Antibody variants against acyl carrier protein

An exposed phenylalanine marks this site on acyl carrier protein, next to an aspartate and a glutamate. Nearby runs a helix whose leucine, valines and isoleucine surround another glutamate.

The target sequence is: MEITAPDVVDAIGSVMDELSHMQPDDAFADLDIDSLTLVEAAVILSNKFGVRVDEFELADAGNAHAAAAMLTNRLAPRNAS

The starting antibody Fv is: VH: QVQLQESGPGLVKPSETLSLTCTVSGFSLSGRNWHWVRQAPGKGLEWLGVIFASGITVYNTPFTSRLTISVDTSKNQFSLKLSSVTAADTAVYYCARSDDMALEHWGQGTLVTVSS VL: EIVLTQSPDFQSVTPKEKVTITCRASQSIVGRLHWYQQKPDQSPKLLIKHTYDLESGIPSRFSGSGSGTDFTLTINSLEAEDAATYYCQQSVGGISTFGQGTKLEIK

In silico complex, binder last:
């Protein structure tokens, strides 16, 4: 399963009205998101896609494209390391 | 000034649903997060879950299939339902408020005993 | 799941002494670590939020420190009223866990 940047944007925007206009390439830092809002976004993504992500990992990803890549990577089965 | 008060039955039978309500007074505005925490007699604190001001809920992993947290803004209350209870669910249940996930305000706690 | 392990489980302490309680996380929690005091038959009380931030009304003898996985609550000059059980809590990703608790008793 591949999670796309539109999937990320749609998941967050469908729940959080203040982020309903977010675009895949918008830097999260430029959206004036406070730390609690970023926690809620991480919760939405974690619940929607069945993988765990936190607000610091979202911030480090920086936008929906990188977040989608990170989430897709976590869906892949892992047996090493 | 902010006061939280848990209410509900003190005795629940095994396999039934534990249902509690937290009534909030002295503060009526949304924009806060509302938690349930429990403590089995003589044991430590166990976080159950939160409902964010946005309506999003997060439950601690062991409880995801049994726990529901909901809000009734018209009554300034939030609630816990825990289904299929066993003796292991006997505990003091606390409701709490957070601004940013630290639990600044706590209710007095209410003991719920699960027993035949 | 992030597990918090407190140390020690129990400590008997003398008034006026400096007391430290540690909380170790199973993975980095970046400073999303909060400390609570609970006296017998009472609700927990928040002491410190986000590792360092002393809650309003809490005496300045309480302080917090740490980063990453290792955190410490310090009571610089213990008072008799500080006899209680202390818990750490992490809140990364909107999901919380508590440490198992550290009980302090006064000698």
């Amino acid at each position: 399963m591949e999670i796309t940047a539109p999937d990320v944007v749609d998941a967050i925007g469908s729940v959080m009205d203040e982020l309903s206009h977010m675009q895949p390439d918008d830097a999260f830092a430029d959206l004036d998101i406070d730390s609690l809002t970023l926690v809620e976004a991480a919760v939405i993504l974690s619940n929607k896609f069945g993988v765990r992500v936190d607000e610091f990992e979202l911030a480090d990803a920086g936008n929906a494209h990188a977040a989608a890549a990170m989430l897709t990577n976590r869906l892949a089965p892992r047996n090493a390391s | 000034q902010v006061q939280l008060q848990e209410s509900g039955p003190g005795l629940v039978k095994p396999s039934e649903t534990l249902s509690l309500t937290c009534t909030v007074s002295g503060f009526s505005l949304s924009g806060r997060n509302w938690h349930w925490v429990r403590q089995a007699p003589g044991k430590g604190l166990e976080w159950l879950g939160v409902i964010f001001a946005s309506g999003i809920t997060v439950y601690n992993t062991p409880f995801t299939s049994r726990l529901t947290i909901s809000v009734d803004t018209s009554k300034n209350q939030f609630s816990l339902k825990l289904s299929s209870v066993t003796a292991a669910d006997t505990a003091v249940y606390y409701c709490a408020r957070s601004d940013d996930m630290a639990l600044e305000h706590w209710g007095q706690g209410t003991l719920v005993t699960v027993s035949s | 799941e992030i597990v918090l392990t407190q140390s020690p489980d129990f400590q008997s302490v003398t008034p006026k002494e400096k007391v430290t309680i540690t909380c170790r996380a199973s993975q980095s929690i970046v400073g999303r670590l909060h400390w609570y005091q609970q006296k017998p038959d009472q609700s927990p009380k928040l002491l410190i939020k986000h590792t360092y931030d002393l809650e309003s009304g809490i005496p300045s003898r309480f302080s917090g420190s740490g980063s990453g996985t290792d955190f410490t609550l310090t009571i610089n000059s213990l008072e008799a009223e500080d006899a209680a059980t202390y818990y750490c809590q992490q809140s990364v990703g909107g999901i919380s866990t508590f440490g198992q608790g550290t009980k302090l008793e006064i000698k």

The heavy chain (HC), light chain (LC) and target are each numbered sequentially, without an antibody numbering scheme. Every structure here is predicted, and every effect reflects a computed assessment of the interface rather than a measurement.

At the start, CDR-H2 covers the helix. HC Phe52 lies against target Leu36, Val39 and Glu40, HC Ser54 hydrogen bonds to that glutamate, and HC Ile56 and Val58 add nonpolar contact. CDR-L1 and CDR-L3 meet the stretch from target Arg52 to the exposed Phe56. Each mutant is made from the incumbent, the best design so far, and its mutations are kept only if it outperforms that design.

Changing HC phenylalanine 52 to isoleucine gives a mutant that underperforms badly in silico. The ring spans target Leu36, Val39 and Glu40, whereas with isoleucine the antibody cannot be placed reliably. A smaller, branched side chain probably cannot replace that broad face against the helix.

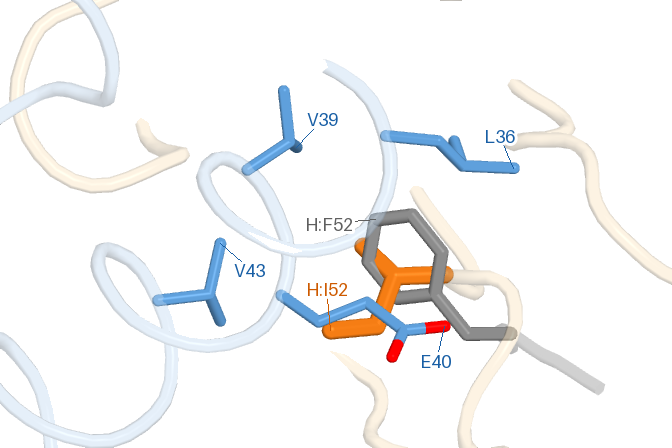
HC phenylalanine 52 to isoleucine, with the old side chain gray, the new one orange, and target Leu36, Val39, Glu40 and Val43 blue. Here and below, any dashes link polar atoms that lie close in one sampled model; the text goes by what most predictions agree on, which may be fewer bonds.

HC asparagine 33 to tyrosine, in CDR-H1, underperforms the incumbent. Asparagine only grazes target Leu36, while tyrosine packs against it, and HC Ser54 gains a backbone hydrogen bond with target Glu40. However, HC Ile56 loses target Ile44, so bulk at one end of the helix may disturb the fit at the other.

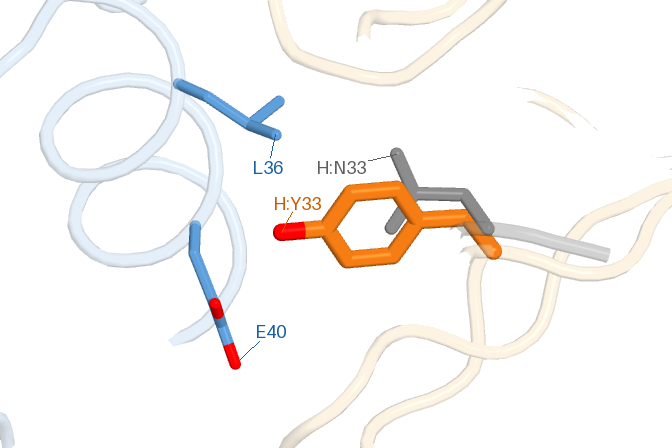
HC asparagine 33 to tyrosine, beside target Leu36 and Glu40.

Together, HC phenylalanine 52 to tyrosine and HC aspartate 100 to asparagine underperform in silico. The antibody adopts a different pose. HC Tyr52 leaves the patch around target Leu36, hydrogen bonds to the backbone of target Asn47 and rests on Lys48, Phe49 and Gly50. HC residue 100, in CDR-H3, moves from the edge of target Leu36 to Asn47 and Lys48. The added hydroxyl may suit the original patch poorly, but this pair cannot establish that.

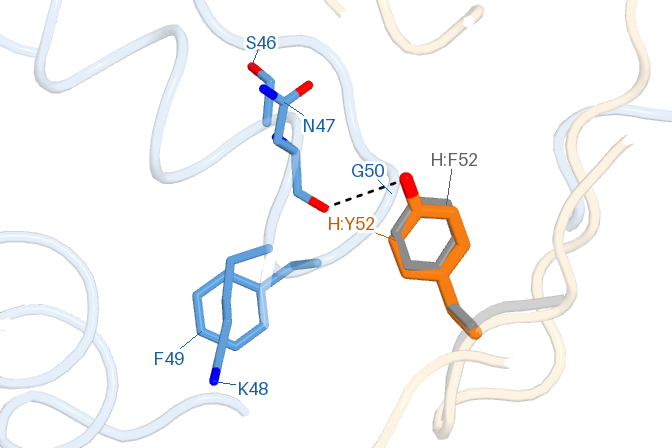
HC phenylalanine 52 to tyrosine, with the old binder laid onto the new pose near target Ser46 through Gly50.

The mutant combining LC valine 30 to methionine with LC glycine 94 to glutamine underperforms by a wide margin. In the incumbent, LC Val30 contacts target Phe56 and LC Gly94 skims target Val39 and Val43; the mutant has no dependable pose. Glutamine may crowd the helix, or the longer methionine may fit poorly against the ring.

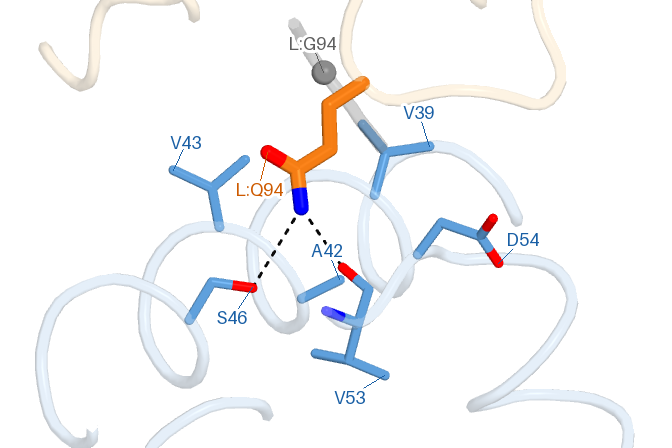
LC glycine 94 to glutamine, among target Val39, Ala42, Val43, Ser46, Val53 and Asp54.

With HC serine 54 to proline and LC arginine 32 to threonine, the design underperforms severely in silico. No convincing complex emerges. Proline lacks serine's hydrogen bond donors for target Glu40, and threonine cannot reproduce arginine's salt bridge to target Glu55 or, probably, its packing against Phe56. Either loss could be responsible.

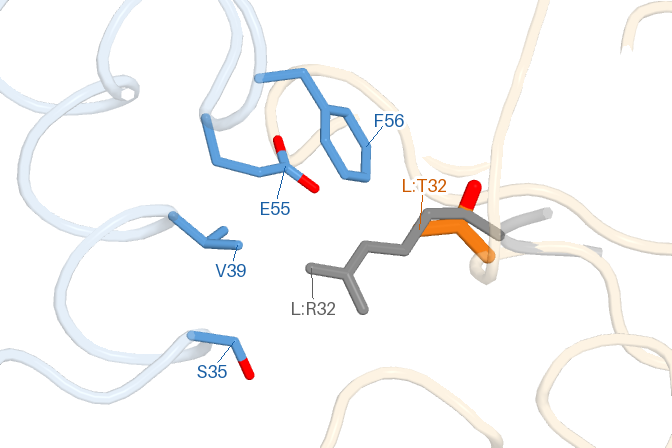
LC arginine 32 to threonine, with the mutant laid onto the earlier pose near target Ser35, Val39, Glu55 and Phe56.

On its own, HC aspartate 100 to asparagine underperforms the incumbent. Aspartate brushes target Leu36, and asparagine brushes both Ser35 and Leu36, while across the interface LC Ile95 loses its packing against target Arg52. The charge may help position CDR-H3, though such faint local contacts do not explain the result.

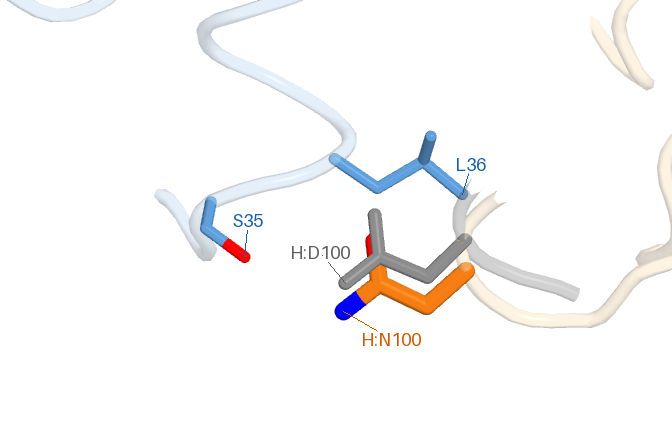
HC aspartate 100 to asparagine, beside target Ser35 and Leu36.

Pairing HC isoleucine 56 to threonine with LC glycine 93 to proline yields a mutant that greatly underperforms. Beforehand, the isoleucine touches target Val15, Glu40, Val43 and Ile44, and the glycine makes backbone hydrogen bonds with target Arg52 and Glu55. Afterward, the placement is uncertain. Proline removes a backbone NH and restricts the loop, making it a plausible culprit, although threonine also gives up nonpolar surface.

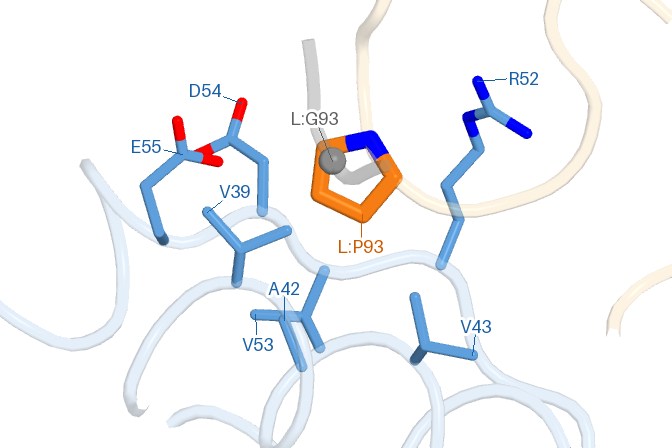
LC glycine 93 to proline, near target Val39, Ala42, Val43 and Arg52 through Glu55.

LC valine 92 to leucine outperforms the starting design in silico and becomes the incumbent. Both side chains sit against target Asp54 and Phe56, and this CDR-L3 position actually loses its backbone hydrogen bond with target Arg52. Leucine's longer reach may fit the ring better, but no new partner accounts for the gain.

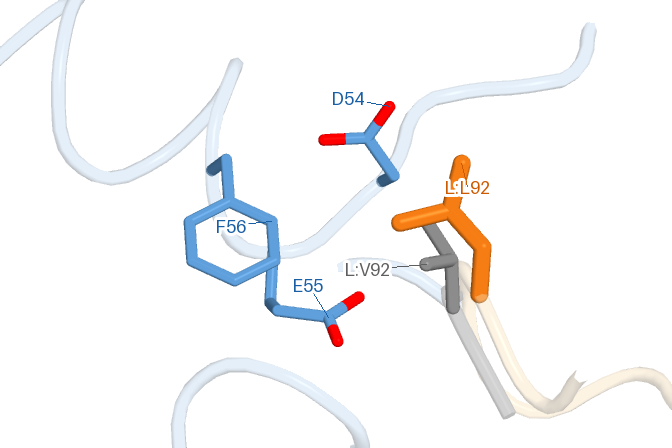
LC valine 92 to leucine, beside target Asp54, Glu55 and Phe56.

Adding HC isoleucine 56 to proline and LC isoleucine 95 to leucine outperforms that incumbent, and both mutations carry forward. Proline keeps the contacts with target Val15 and Ile44 that isoleucine makes in this background. LC residue 95 goes from a glancing touch to real packing against target Arg52. That is the more visible change, but proline could also contribute by stiffening CDR-H2.

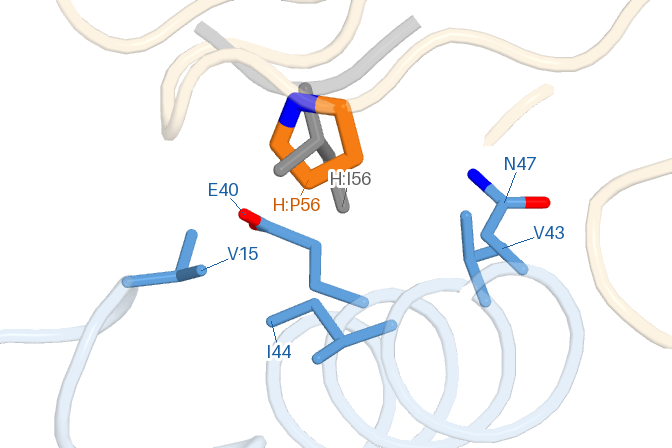
HC isoleucine 56 to proline, among target Val15, Glu40, Val43, Ile44 and Asn47.

LC glycine 93 to methionine underperforms heavily in silico. Where glycine forms backbone hydrogen bonds with target Arg52 and Glu55, methionine leaves no trustworthy pose. This close approach probably needs either the absence of a side chain or a backbone shape that glycine adopts most easily.

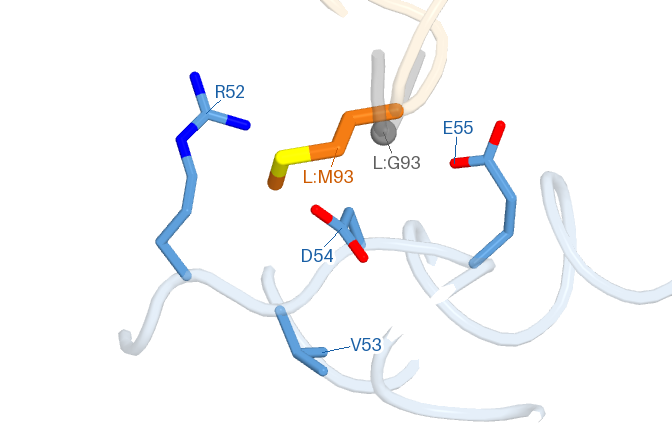
LC glycine 93 to methionine, alongside target Arg52, Val53, Asp54 and Glu55.

HC proline 56 to alanine performs about level with the incumbent, so proline stays. Packing against target Val15 and Ile44 fades to light contact with Val43 and Ile44, while HC Ser54 gains a backbone hydrogen bond with target Glu40. A freer backbone may recover what the smaller side chain gives up.

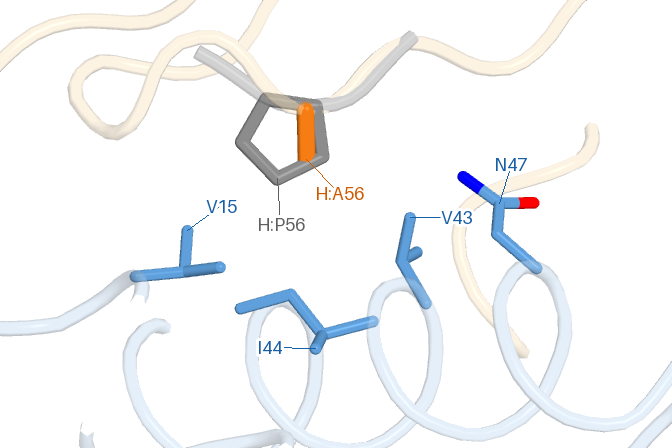
HC proline 56 to alanine, near target Val15, Val43, Ile44 and Asn47.

In CDR-L1, LC glycine 31 to asparagine outperforms in silico and is kept. Glycine has no consistent contact with the target, and asparagine just reaches target Phe56. So light a touch is a thin explanation; the mutation may also steady the loop between LC Val30 and Arg32, which both face that ring.

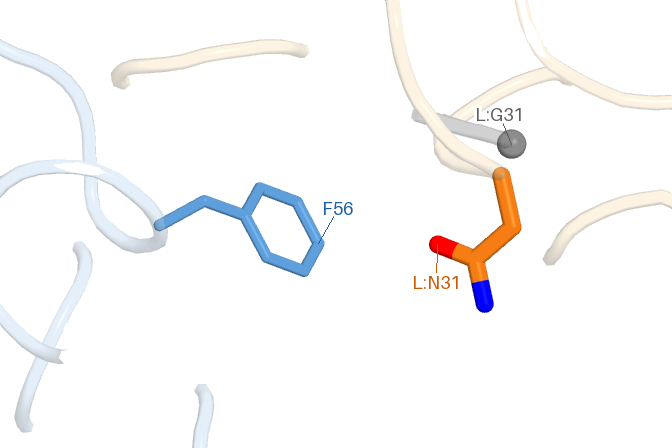
LC glycine 31 to asparagine, beside target Phe56.

The combination of HC serine 54 to glycine and HC proline 56 to alanine roughly matches the incumbent and is not retained. The serine hydroxyl disappears, as does proline's packing against target Val15 and Ile44. Instead, HC Gly54, Gly55 and Ala56 make backbone hydrogen bonds with target Glu40, and the alanine also leans on it. Backbone amides can apparently serve this carboxylate in place of a hydroxyl.

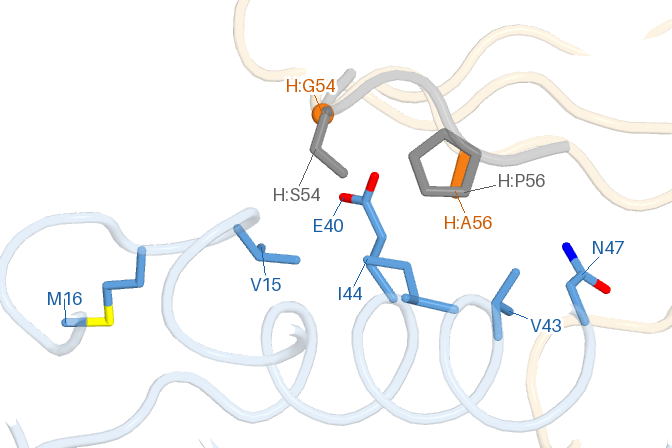
HC serine 54 to glycine and proline 56 to alanine, among target Val15, Met16, Glu40, Val43, Ile44 and Asn47.

A mutant carrying HC asparagine 33 to alanine and HC aspartate 99 to lysine outperforms in silico and takes over as incumbent. Both positions still only graze target Leu36, and HC residue 33 loses its faint contact with target Glu40. The gains lie nearby: HC Phe52 recovers packing against target Leu36, and HC Met101 settles onto target Leu36 and Val39. Lysine makes no salt bridge to this acidic target, so the pair may act by letting its neighbours seat better, with neither mutation separately creditable.

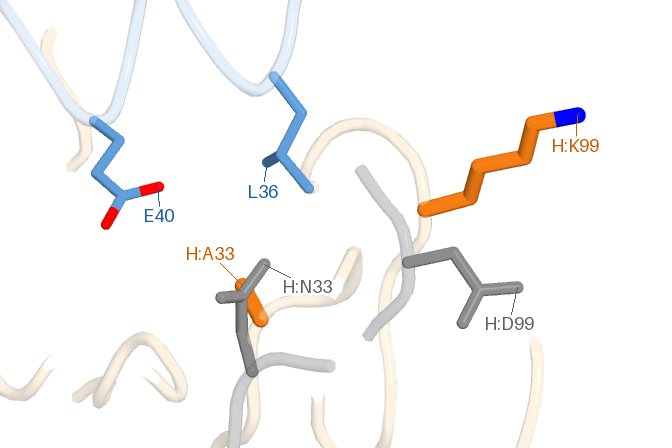
HC asparagine 33 to alanine and aspartate 99 to lysine, near target Leu36 and Glu40.

Changing LC glycine 93 to valine underperforms by a large margin. Valine packs against target Val53 and Asp54, but the backbone hydrogen bond with target Glu55 is gone, and LC Arg32 no longer packs against that glutamate. The side chain seems to hold the loop out of position.

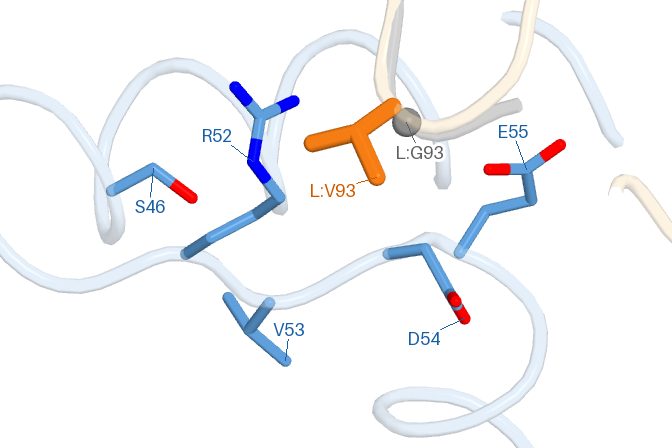
LC glycine 93 to valine, near target Ser46 and Arg52 through Glu55.

The best design overall carries HC Ala33, Pro56 and Lys99 with LC Asn31, Leu92 and Leu95. It far outperforms the start in silico, and its interface is predicted with confidence.

Its sequence is: VH: QVQLQESGPGLVKPSETLSLTCTVSGFSLSGRAWHWVRQAPGKGLEWLGVIFASGPTVYNTPFTSRLTISVDTSKNQFSLKLSSVTAADTAVYYCARSKDMALEHWGQGTLVTVSS VL: EIVLTQSPDFQSVTPKEKVTITCRASQSIVNRLHWYQQKPDQSPKLLIKHTYDLESGIPSRFSGSGSGTDFTLTINSLEAEDAATYYCQQSLGGLSTFGQGTKLEIK

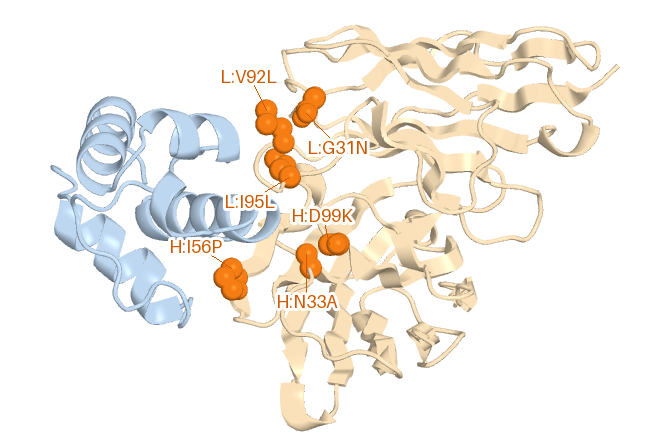
The final complex, with the target pale blue, the binder pale orange and side chains that differ from the start as orange spheres.

Along the target helix, the predictions favor nonpolar cover: HC Phe52 over Leu36, Glu40 and Val43, HC Met101 over Leu36 and Val39, and HC Val58 over Val43. Target Glu40 wants hydrogen bond donors, from HC Ser54 or the loop backbone, and HC Thr57 adds a backbone hydrogen bond with target Asn47. HC position 56 accepts proline or alanine. Around these contacts, the favored arrangement pairs HC Ala33 with Lys99 and retains HC Asp100.

Around target Phe56, the predictions favor aliphatic side chains at LC 30 and 92, with asparagine at LC 31. Target Glu55 is best met by the positive charge of LC Arg32 and the backbone of LC Gly93. LC Leu95 is favored too, though tested only together with HC Pro56. The clearest things to avoid are a side chain at LC 93 and trading the ring at HC 52 for isoleucine, followed by bulk at HC 33 and asparagine at HC 100. Extra local packing is a poor bargain in these models when it displaces contacts elsewhere.